# A helical minibinder against a Mucilaginibacter DUF1735 protein

We start with a 75-residue minibinder whose two helices lie against a DUF1735 domain-containing protein from Mucilaginibacter.

Here is the target: MKKLVYLILLSTALLSASCSKKPICCVLPPPVLVAAQKNGVAWELPIIKSTRSSTNDIFISTVGPQLLNTAKDSLSINLTYTGIGSYTPSNANVSYTAFTNGVKTTYELDPSFENTINITSFAVLHNGATTNPDPTEMTATFNLRFTNPDHTTTVSLLNGKFTAYLSN

And here is the starting design: NKSFLSKEERLELLNDILERIQAEHQNAKAMVLRAGHKGEISGEESDILLNALEEFMKDAEKLYKKLVKEVQDEN

The two are predicted to dock like this:
């Protein structure tokens, strides 16, 4: 039991110490997160899972293991990569959920809005490792609007951007 | 009147801790991948660091699952 507590604390401390407080723009890659303006307010979520299948199905998720309801938003993107450029609801599936007063609400894309995801780069990141496969680095921007099922609440995620490291 | 966290609150705390560890793991992994790509570290060093990061993450997930089970099994 005490060893288990030490593992959690040690992991947090080691990971935090490994992540320097240096400005990200200088010597470090951008953090692995989704950033946007949510209803006009700065908003960020960490990317927890990002994968590329052998058939180029791309999955991006800000959701980790979910044993309980979380009090946090989540954004998930599922699309098949067919090239640099724009993706719309006809060829990309997007899910947004949030909690209101402890109740999880799954939002729908607002069809009256021009919902887009724009993949701006997509390339295998060669790093010289031999036992770890090279991931694909993907950058994207997006503009998305969601409504709850009743159409009484709107969530706009505008000027969204992320860089993801897609594992196989 | 110091209250203990409820079972549900303790499970939520454990989940929040794991999610934070997962986010920092992704950030650390990106740092290694980019350093290897820029040639700042060798491919051998990249493998060592990536394997170490993965081992830490596996251990954190095991501990999380064990602690969650212990809380869930309480009466």
């Amino acid at each position: 039991m005490k060893k288990l507590v030490y593992l959690i604390l040690l992991s947090t401390a080691l990971l935090s110490a490994s992540c320097s407080k240096k400005p990200i723009c200088c010597v470090l890659p951008p953090p692995v997160l989704v950033a946007a303006q949510k209803n006009g307010v700065a908003w960020e979520l960490p990317i927890i899972k990002s994968t590329r299948s052998s058939t180029n199905d791309i999955f991006i998720s800000t959701v980790g293991p979910q044993l309980l309801n979380t009090a946090k938003d989540s954004l998930s993107i599922n699309l098949t990569y067919t090239g640099i450029g724009s993706y719309t609801p006809s060829n990309a599936n997007v899910s947004y959920t949030a909690f209101t007063n402890g109740v999880k609400t799954t939002y729908e894309l607002d069809p009256s809005f021009e919902n887009t995801i724009n993949i701006t780069s997509f390339a295998v990141l060669h790093n010289g490792a031999t036992t770890n496969p090279d991931p694909t680095e993907m950058t994207a921007t997006f503009n998305l609007r969601f409504t709850n099922p009743d159409h009484t609440t709107t969530v706009s995620l505008l000027n969204g951007k992320f860089t993801a490291y897609l594992s196989n | 009147n110091k209250s203990f966290l409820s079972k549900e609150e303790r499970l939520e705390l454990l989940n929040d801790i794991l999610e934070r560890i997962q986010a920092e793991h992704q950030n650390a992994k990106a740092m290694v991948l980019r350093a290897g790509h820029k040639g700042e570290i060798s491919g051998e060093e990249s493998d060592i660091l990536l394997n170490a990061l993965e081992e830490f993450m596996k251990d954190a997930e095991k501990l999380y699952k064990k602690l969650v089970k212990e809380v869930q099994d309480e009466n």

Every structure and binding outcome we will see is a prediction, with no affinity measurement behind it.

Helix 1 makes most of the contacts. Near its beginning, the binder's Glu19 forms a salt bridge with target Lys72 and a hydrogen bond to target Gln66. Its middle runs past the target's Leu28, Pro29, Val32 and Tyr165, and its far end reaches target Leu125 and His126. Helix 2 meets the target loop from Ala129 to Asn132 and, farther along, target Leu67.

A script picks the substitutions. We compare each variant with the incumbent, meaning the best design so far, and carry a substitution forward only if it improves on that design.

## Along the two helices

We begin with E70R, and computed binding stays about the same. This position lies late in helix 2, where neither glutamate nor arginine makes steady contact with the target, which probably explains why reversing the charge matters so little. Elsewhere, binder Glu19 loses its bond to target Gln66, and binder Val68 leaves target Leu67.

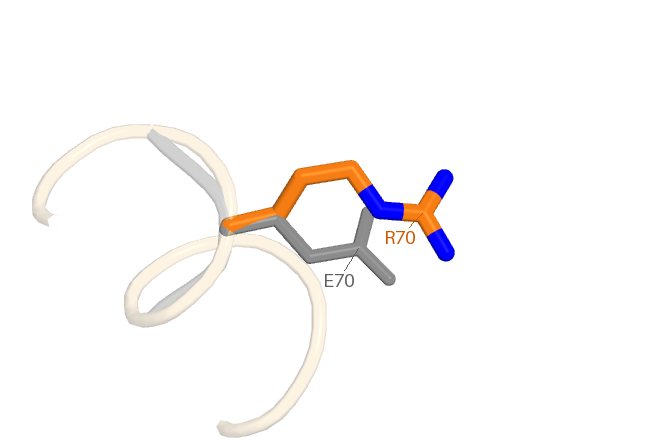
E70R, with the old binder laid onto the new pose, the old side chain gray and the new one orange; target residues, blue in these close-ups, are too distant to be drawn here. The close-ups each come from a single predicted structure, whose polar contacts are dashed; some don't hold up in repeat predictions, and the text doesn't count them.

Q26D, in the middle of helix 1, is expected to be a weaker binder. Aspartate still rests against target Val32, as glutamine did, but the binder's Leu11, Gln22 and Ala23 lose their packing on the target's Leu68, Ile48 and Pro46, respectively. A shorter, charged side chain may sit poorly beside this nonpolar surface and unsettle the helix.

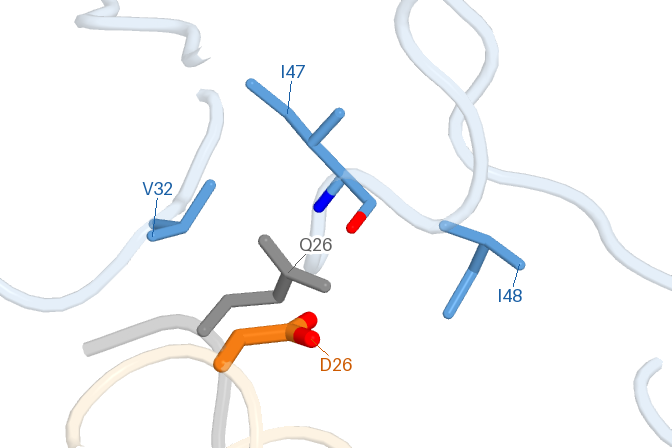
Q26D beside target Val32, Ile47 and Ile48.

With L50I, the model sees little difference in binding. The original leucine on helix 2 packs against target Asn132, while isoleucine, which branches closer to the backbone, only grazes it. Binder Glu19 again lets go of target Gln66. Neither loss seems to cost much.

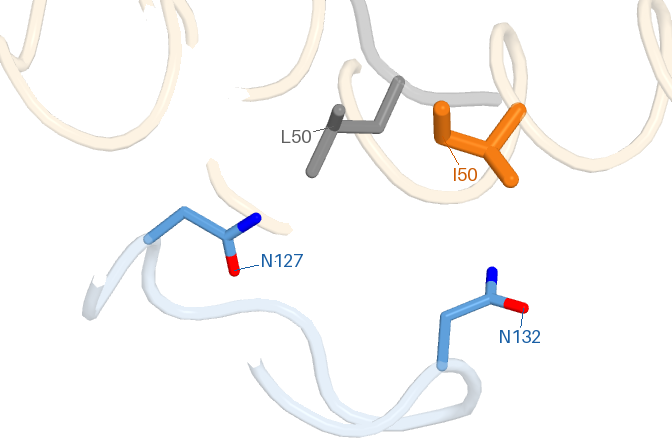
L50I with target Asn127 and Asn132.

N15E also leaves computed binding roughly level. Asparagine, early in helix 1, merely brushes the target loop around Leu67. The longer glutamate lies against target Leu67, Leu68 and Thr70 and hydrogen-bonds to the backbone of Leu68. However, the pose shifts, and binder Glu19 and Val68 lose their contacts with target Gln66 and Leu67. Gains and losses may cancel, and we keep the starting design.

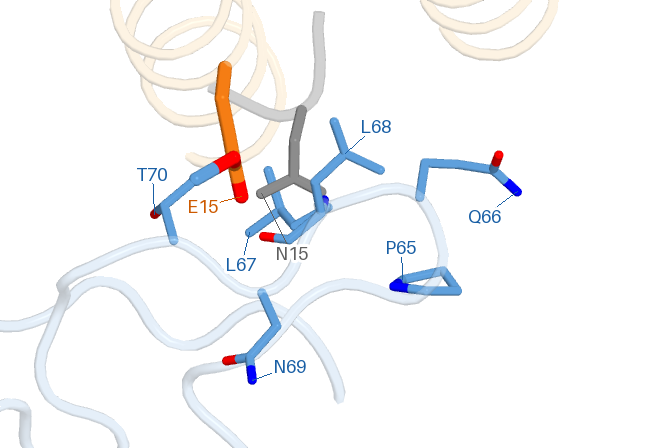
N15E next to the target stretch from Pro65 to Thr70.

## Around target Tyr165, Asn132 and Val32

Next comes A30F, and computed binding goes down. Alanine on helix 1 sits against target Tyr165, and phenylalanine keeps that contact. Binder Asp16 gains a salt bridge to target Lys72 and binder Glu24 reaches target Ala13, but binder Arg34, a turn along from the substitution, comes off target Pro29. My reading is that the ring is too bulky for a spot where the helix lies close to the target.

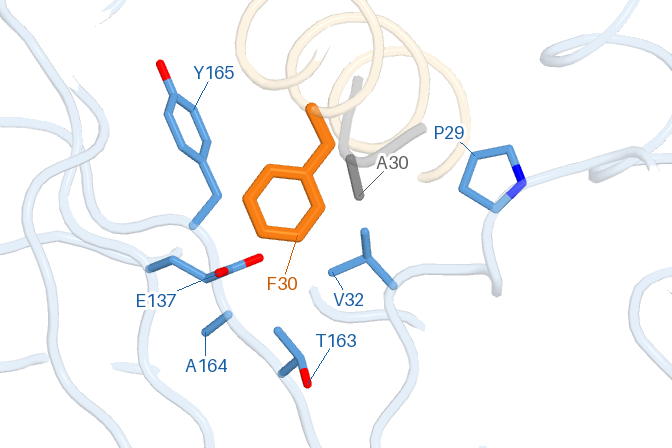
A30F among target Pro29, Val32, Glu137, Thr163, Ala164 and Tyr165.

D47S is less likely to bind, by the model. Look at what this helix 2 aspartate does: it packs against target Ala129 and Thr131 and hydrogen-bonds to both the backbone and the side chains of target Thr130, Thr131 and Asn132. A carboxylate is well suited to gathering a loop's hydrogen-bond donors like this.

Serine, shorter and neutral, holds none of these contacts. The pose shifts, and binder Leu50 and Asn51 both lose target Asn132. New hydrogen bonds from binder Gln26 to target Ser50, and from binder Lys29 to the backbone of target Tyr165, apparently cannot compensate.

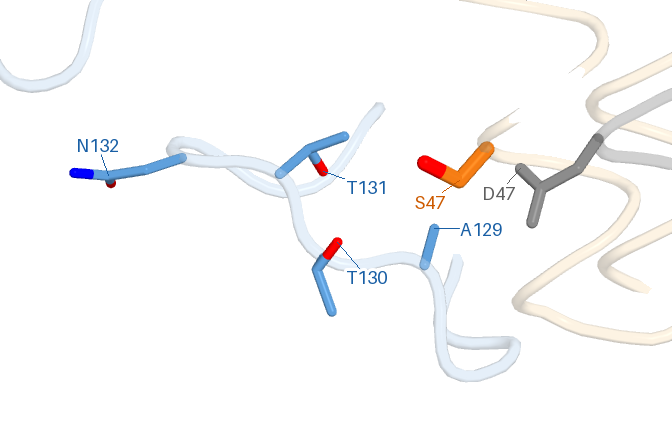
D47S at the target loop of Ala129, Thr130, Thr131 and Asn132.

For N27Q, predicted binding is essentially unchanged. Asparagine on helix 1 hydrogen-bonds to the backbone of target Val32. Glutamine keeps that bond and also reaches the backbone of target Pro30. Binder Ala30 picks up target Pro29, while binder Glu19 loses target Gln66. Either amide seems to serve, so asparagine stays.

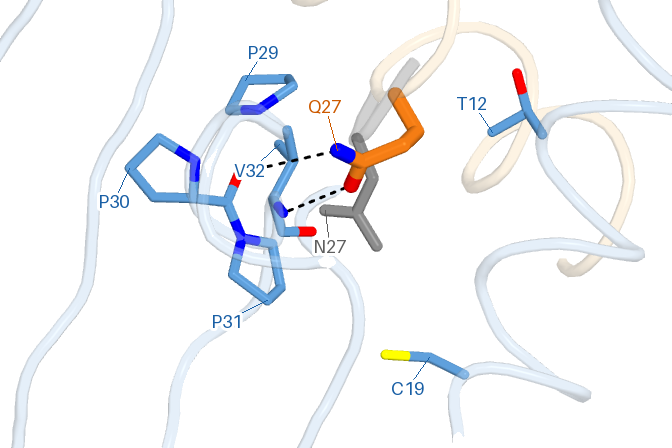
N27Q with target Thr12, Cys19, Pro29, Pro30, Pro31 and Val32.

## The connecting loop and the region near target Lys72

Now take E40F, in the loop between the binder's helices. Computed binding goes up, and this variant becomes the incumbent. Neither glutamate nor phenylalanine has a steady target contact here, and binder Glu19 loses its bond to target Gln66, so the contacts do not explain the gain. Target Val27 is nearby and might prefer a nonpolar neighbor, but that is conjecture.

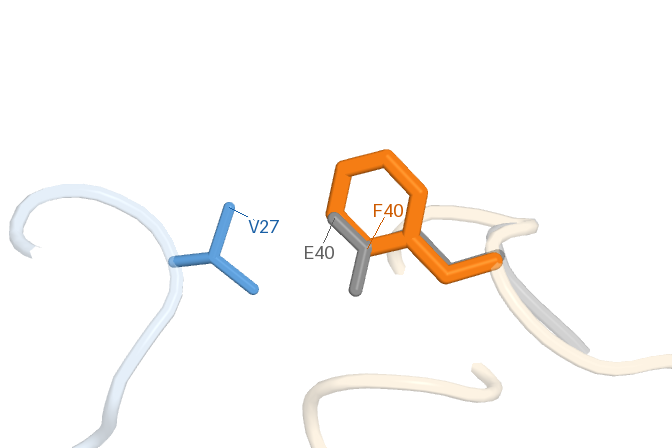
E40F near target Val27, with the old binder laid onto the new pose.

E19K, made on the design carrying Phe40, is predicted to bind about as well as the incumbent. Glutamate's salt bridge to target Lys72 disappears, and lysine instead rests on target Ile48 and Val63. That helix 1 salt bridge therefore looks dispensable, at least when other packing takes its place.

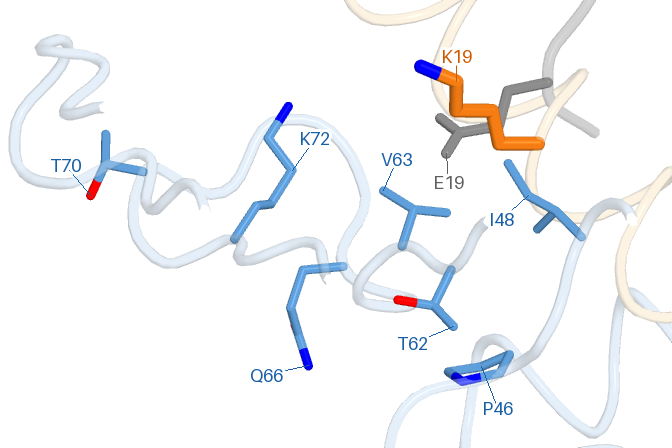
E19K with target Pro46, Ile48, Thr62, Val63, Gln66, Thr70 and Lys72.

Y64F makes no clear difference to computed binding. In the incumbent, this helix 2 tyrosine only skims target Gln66, Leu67 and Leu68, and phenylalanine skims Leu67 alone. The pose shifts, bringing binder Leu18 onto target Leu67 and binder Glu61 onto target Pro65. The tyrosine hydroxyl appears to contribute little.

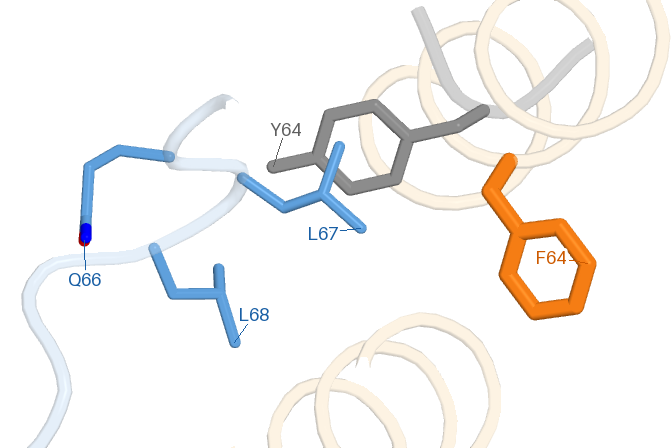
Y64F beside target Gln66, Leu67 and Leu68.

## The binding face of helix 1

With N27F, we expect a weaker binder. Phenylalanine packs against target Ser16, Leu28 and Pro29, but its ring cannot replace asparagine's hydrogen bond to the backbone of target Val32. Since glutamine keeps that bond and is tolerated, I infer that this position benefits more from a polar partner for the backbone than from added packing.

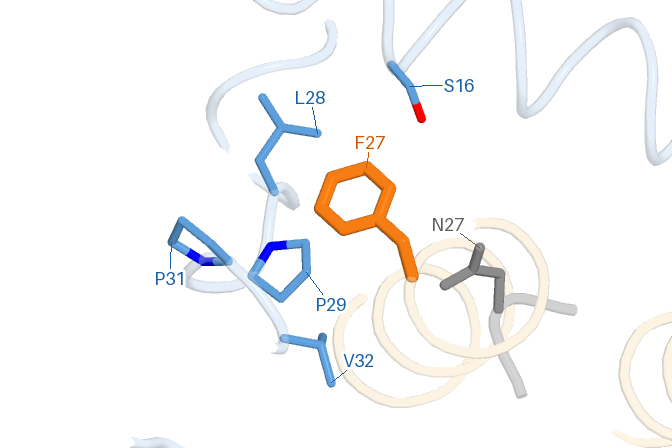
N27F among target Ser16, Leu28, Pro29, Pro31 and Val32.

E19D leaves the binding prediction about where it was. The shorter aspartate keeps the negative charge but loses the salt bridge to target Lys72, settling against target Ile48 and Val63 as lysine did. Binder Leu33 also gains target Asn127. With either charge accepted, position 19 looks permissive.

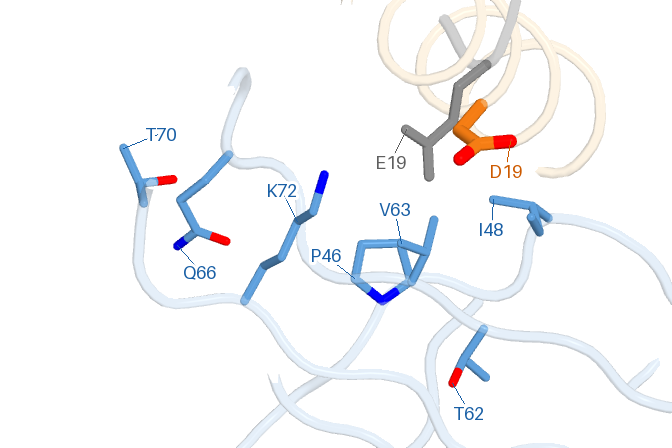
E19D with target Pro46, Ile48, Thr62, Val63, Gln66, Thr70 and Lys72.

L33W is more likely to bind, by the model, and joins Phe40 in the new incumbent. Leucine packs on target Pro135 and Tyr165, and tryptophan has the same partners. The pose shifts, and binder Asn27 now packs against target Val32. The broad indole plausibly covers the proline and tyrosine rings more fully than leucine can.

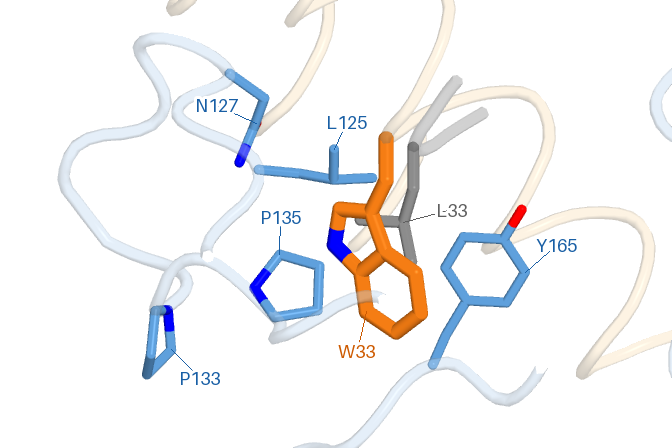
L33W with target Leu125, Asn127, Pro133, Pro135 and Tyr165.

When we try A30H on this design, computed binding falls. Alanine here touches target Pro29 and Tyr165, whereas histidine touches Val32 and Tyr165, and binder Asn27 loses its packing on Val32. Binder His37 and Lys65 gain contacts with target His126 and Gln66, respectively, without rescuing the variant. As with phenylalanine, a ring seems to crowd this position.

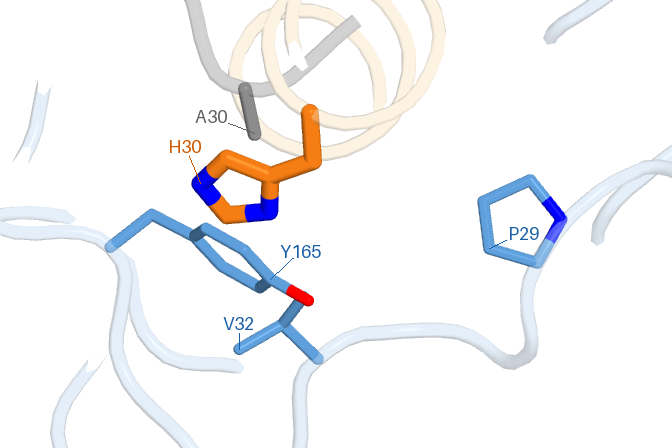
A30H against target Pro29, Val32 and Tyr165.

G36A is expected to bind much as the incumbent does. Glycine, near the end of helix 1, makes only glancing contact with target His126 and Asn127, and alanine's methyl group packs on Asn127. There seems to be room for it but little to gain, so glycine remains.

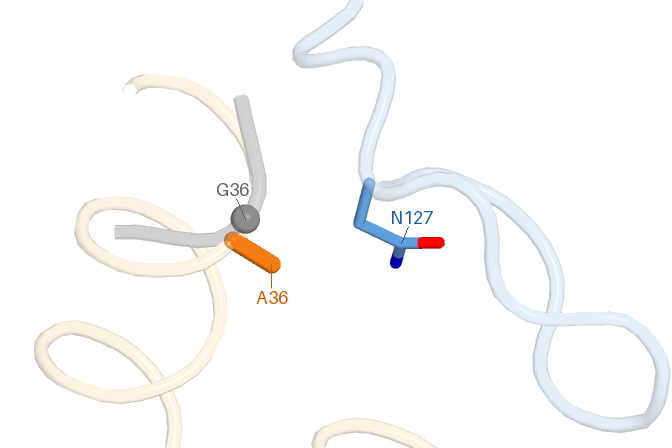
G36A next to target Asn127.

M31Y gives what should be a stronger binder, according to the model, and we carry it forward with Phe40 and Trp33. Methionine lies against target Leu28 and Pro29. Tyrosine keeps the Leu28 packing and adds a hydrogen bond to the backbone of Pro29, which methionine's side chain cannot donate.

The pose shifts and binder Glu19 gains target Val63. Meanwhile, binder Ala23 leaves target Pro46, binder Gln26 loses a bond to the backbone of target Ile48, and binder Asn27 stops packing on target Val32. Pairing a nonpolar ring with a hydrogen-bond donor may be what outweighs those losses.

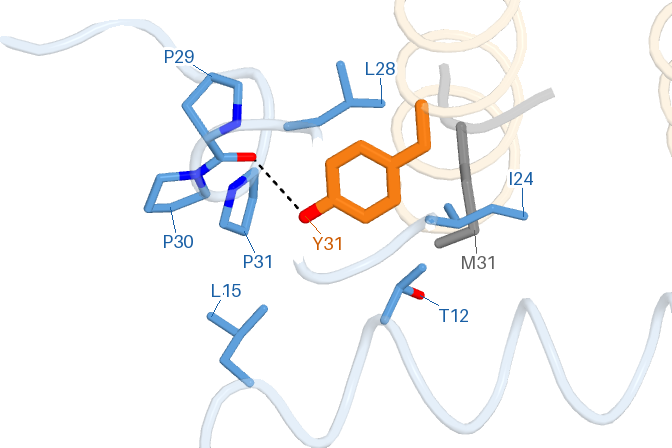
M31Y with target Thr12, Leu15, Ile24, Leu28, Pro29, Pro30 and Pro31.

With A30P, computed binding drops sharply. Proline retains alanine's contact with target Tyr165 and adds Pro29, but it lacks the backbone hydrogen that a helix needs and probably distorts helix 1. The pose shifts. The binder's Glu19, Arg34 and Phe40 lose their packing on target Val63, Tyr165 and Val27, respectively. New contacts, including a salt bridge from binder Arg34 to target Glu137, do not appear to make up for this.

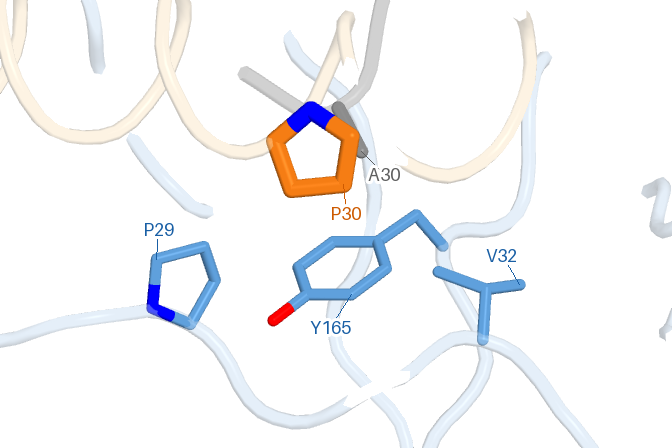
A30P beside target Pro29, Val32 and Tyr165.

## The interface as a whole

The best design overall carries E40F, L33W and M31Y. It is predicted to bind far better than the starting design, with a confidently modelled interface.

Its sequence is: NKSFLSKEERLELLNDILERIQAEHQNAKAYVWRAGHKGFISGEESDILLNALEEFMKDAEKLYKKLVKEVQDEN

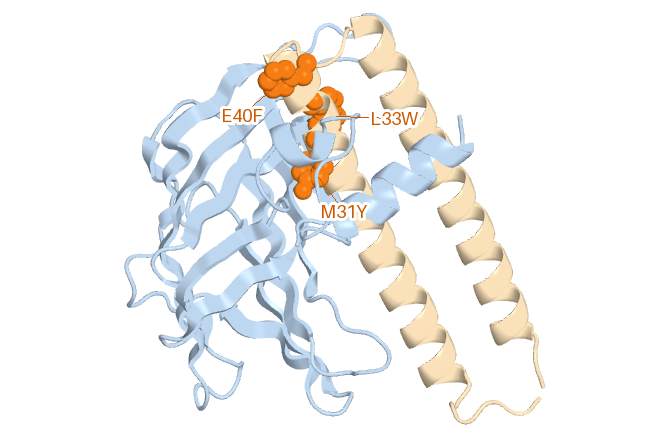
The final complex, with the target pale blue, the binder pale orange and the side chains that differ from the start shown as orange spheres.

So what does this target want from a binder? The predictions favor aromatic side chains at selected places in and just beyond helix 1. In the final model, binder Trp33 covers target Asn127, Pro135, Tyr165 and Ser167, while binder Tyr31 packs on target Leu28 and bonds to the backbone of Pro29. Binder Phe40 now rests on target Val27, although that contact was not steady when the substitution first helped. Binder Arg34 and His37 extend this face to target Tyr165 and Leu125, but neither was varied.

The predictions also favor keeping certain polar groups: aspartate at binder position 47 for the target's Thr130 to Asn132 loop, an amide at 27 for the backbone of target Val32, and glutamine over aspartate at 26. Position 30 does best with a small, helix-friendly alanine against target Tyr165. Binder positions 15, 19, 36, 50, 64 and 70 tolerate the substitutions tried.

In the model, the things to avoid are a bulky ring or proline at binder position 30, phenylalanine at 27, aspartate at 26 and serine at 47.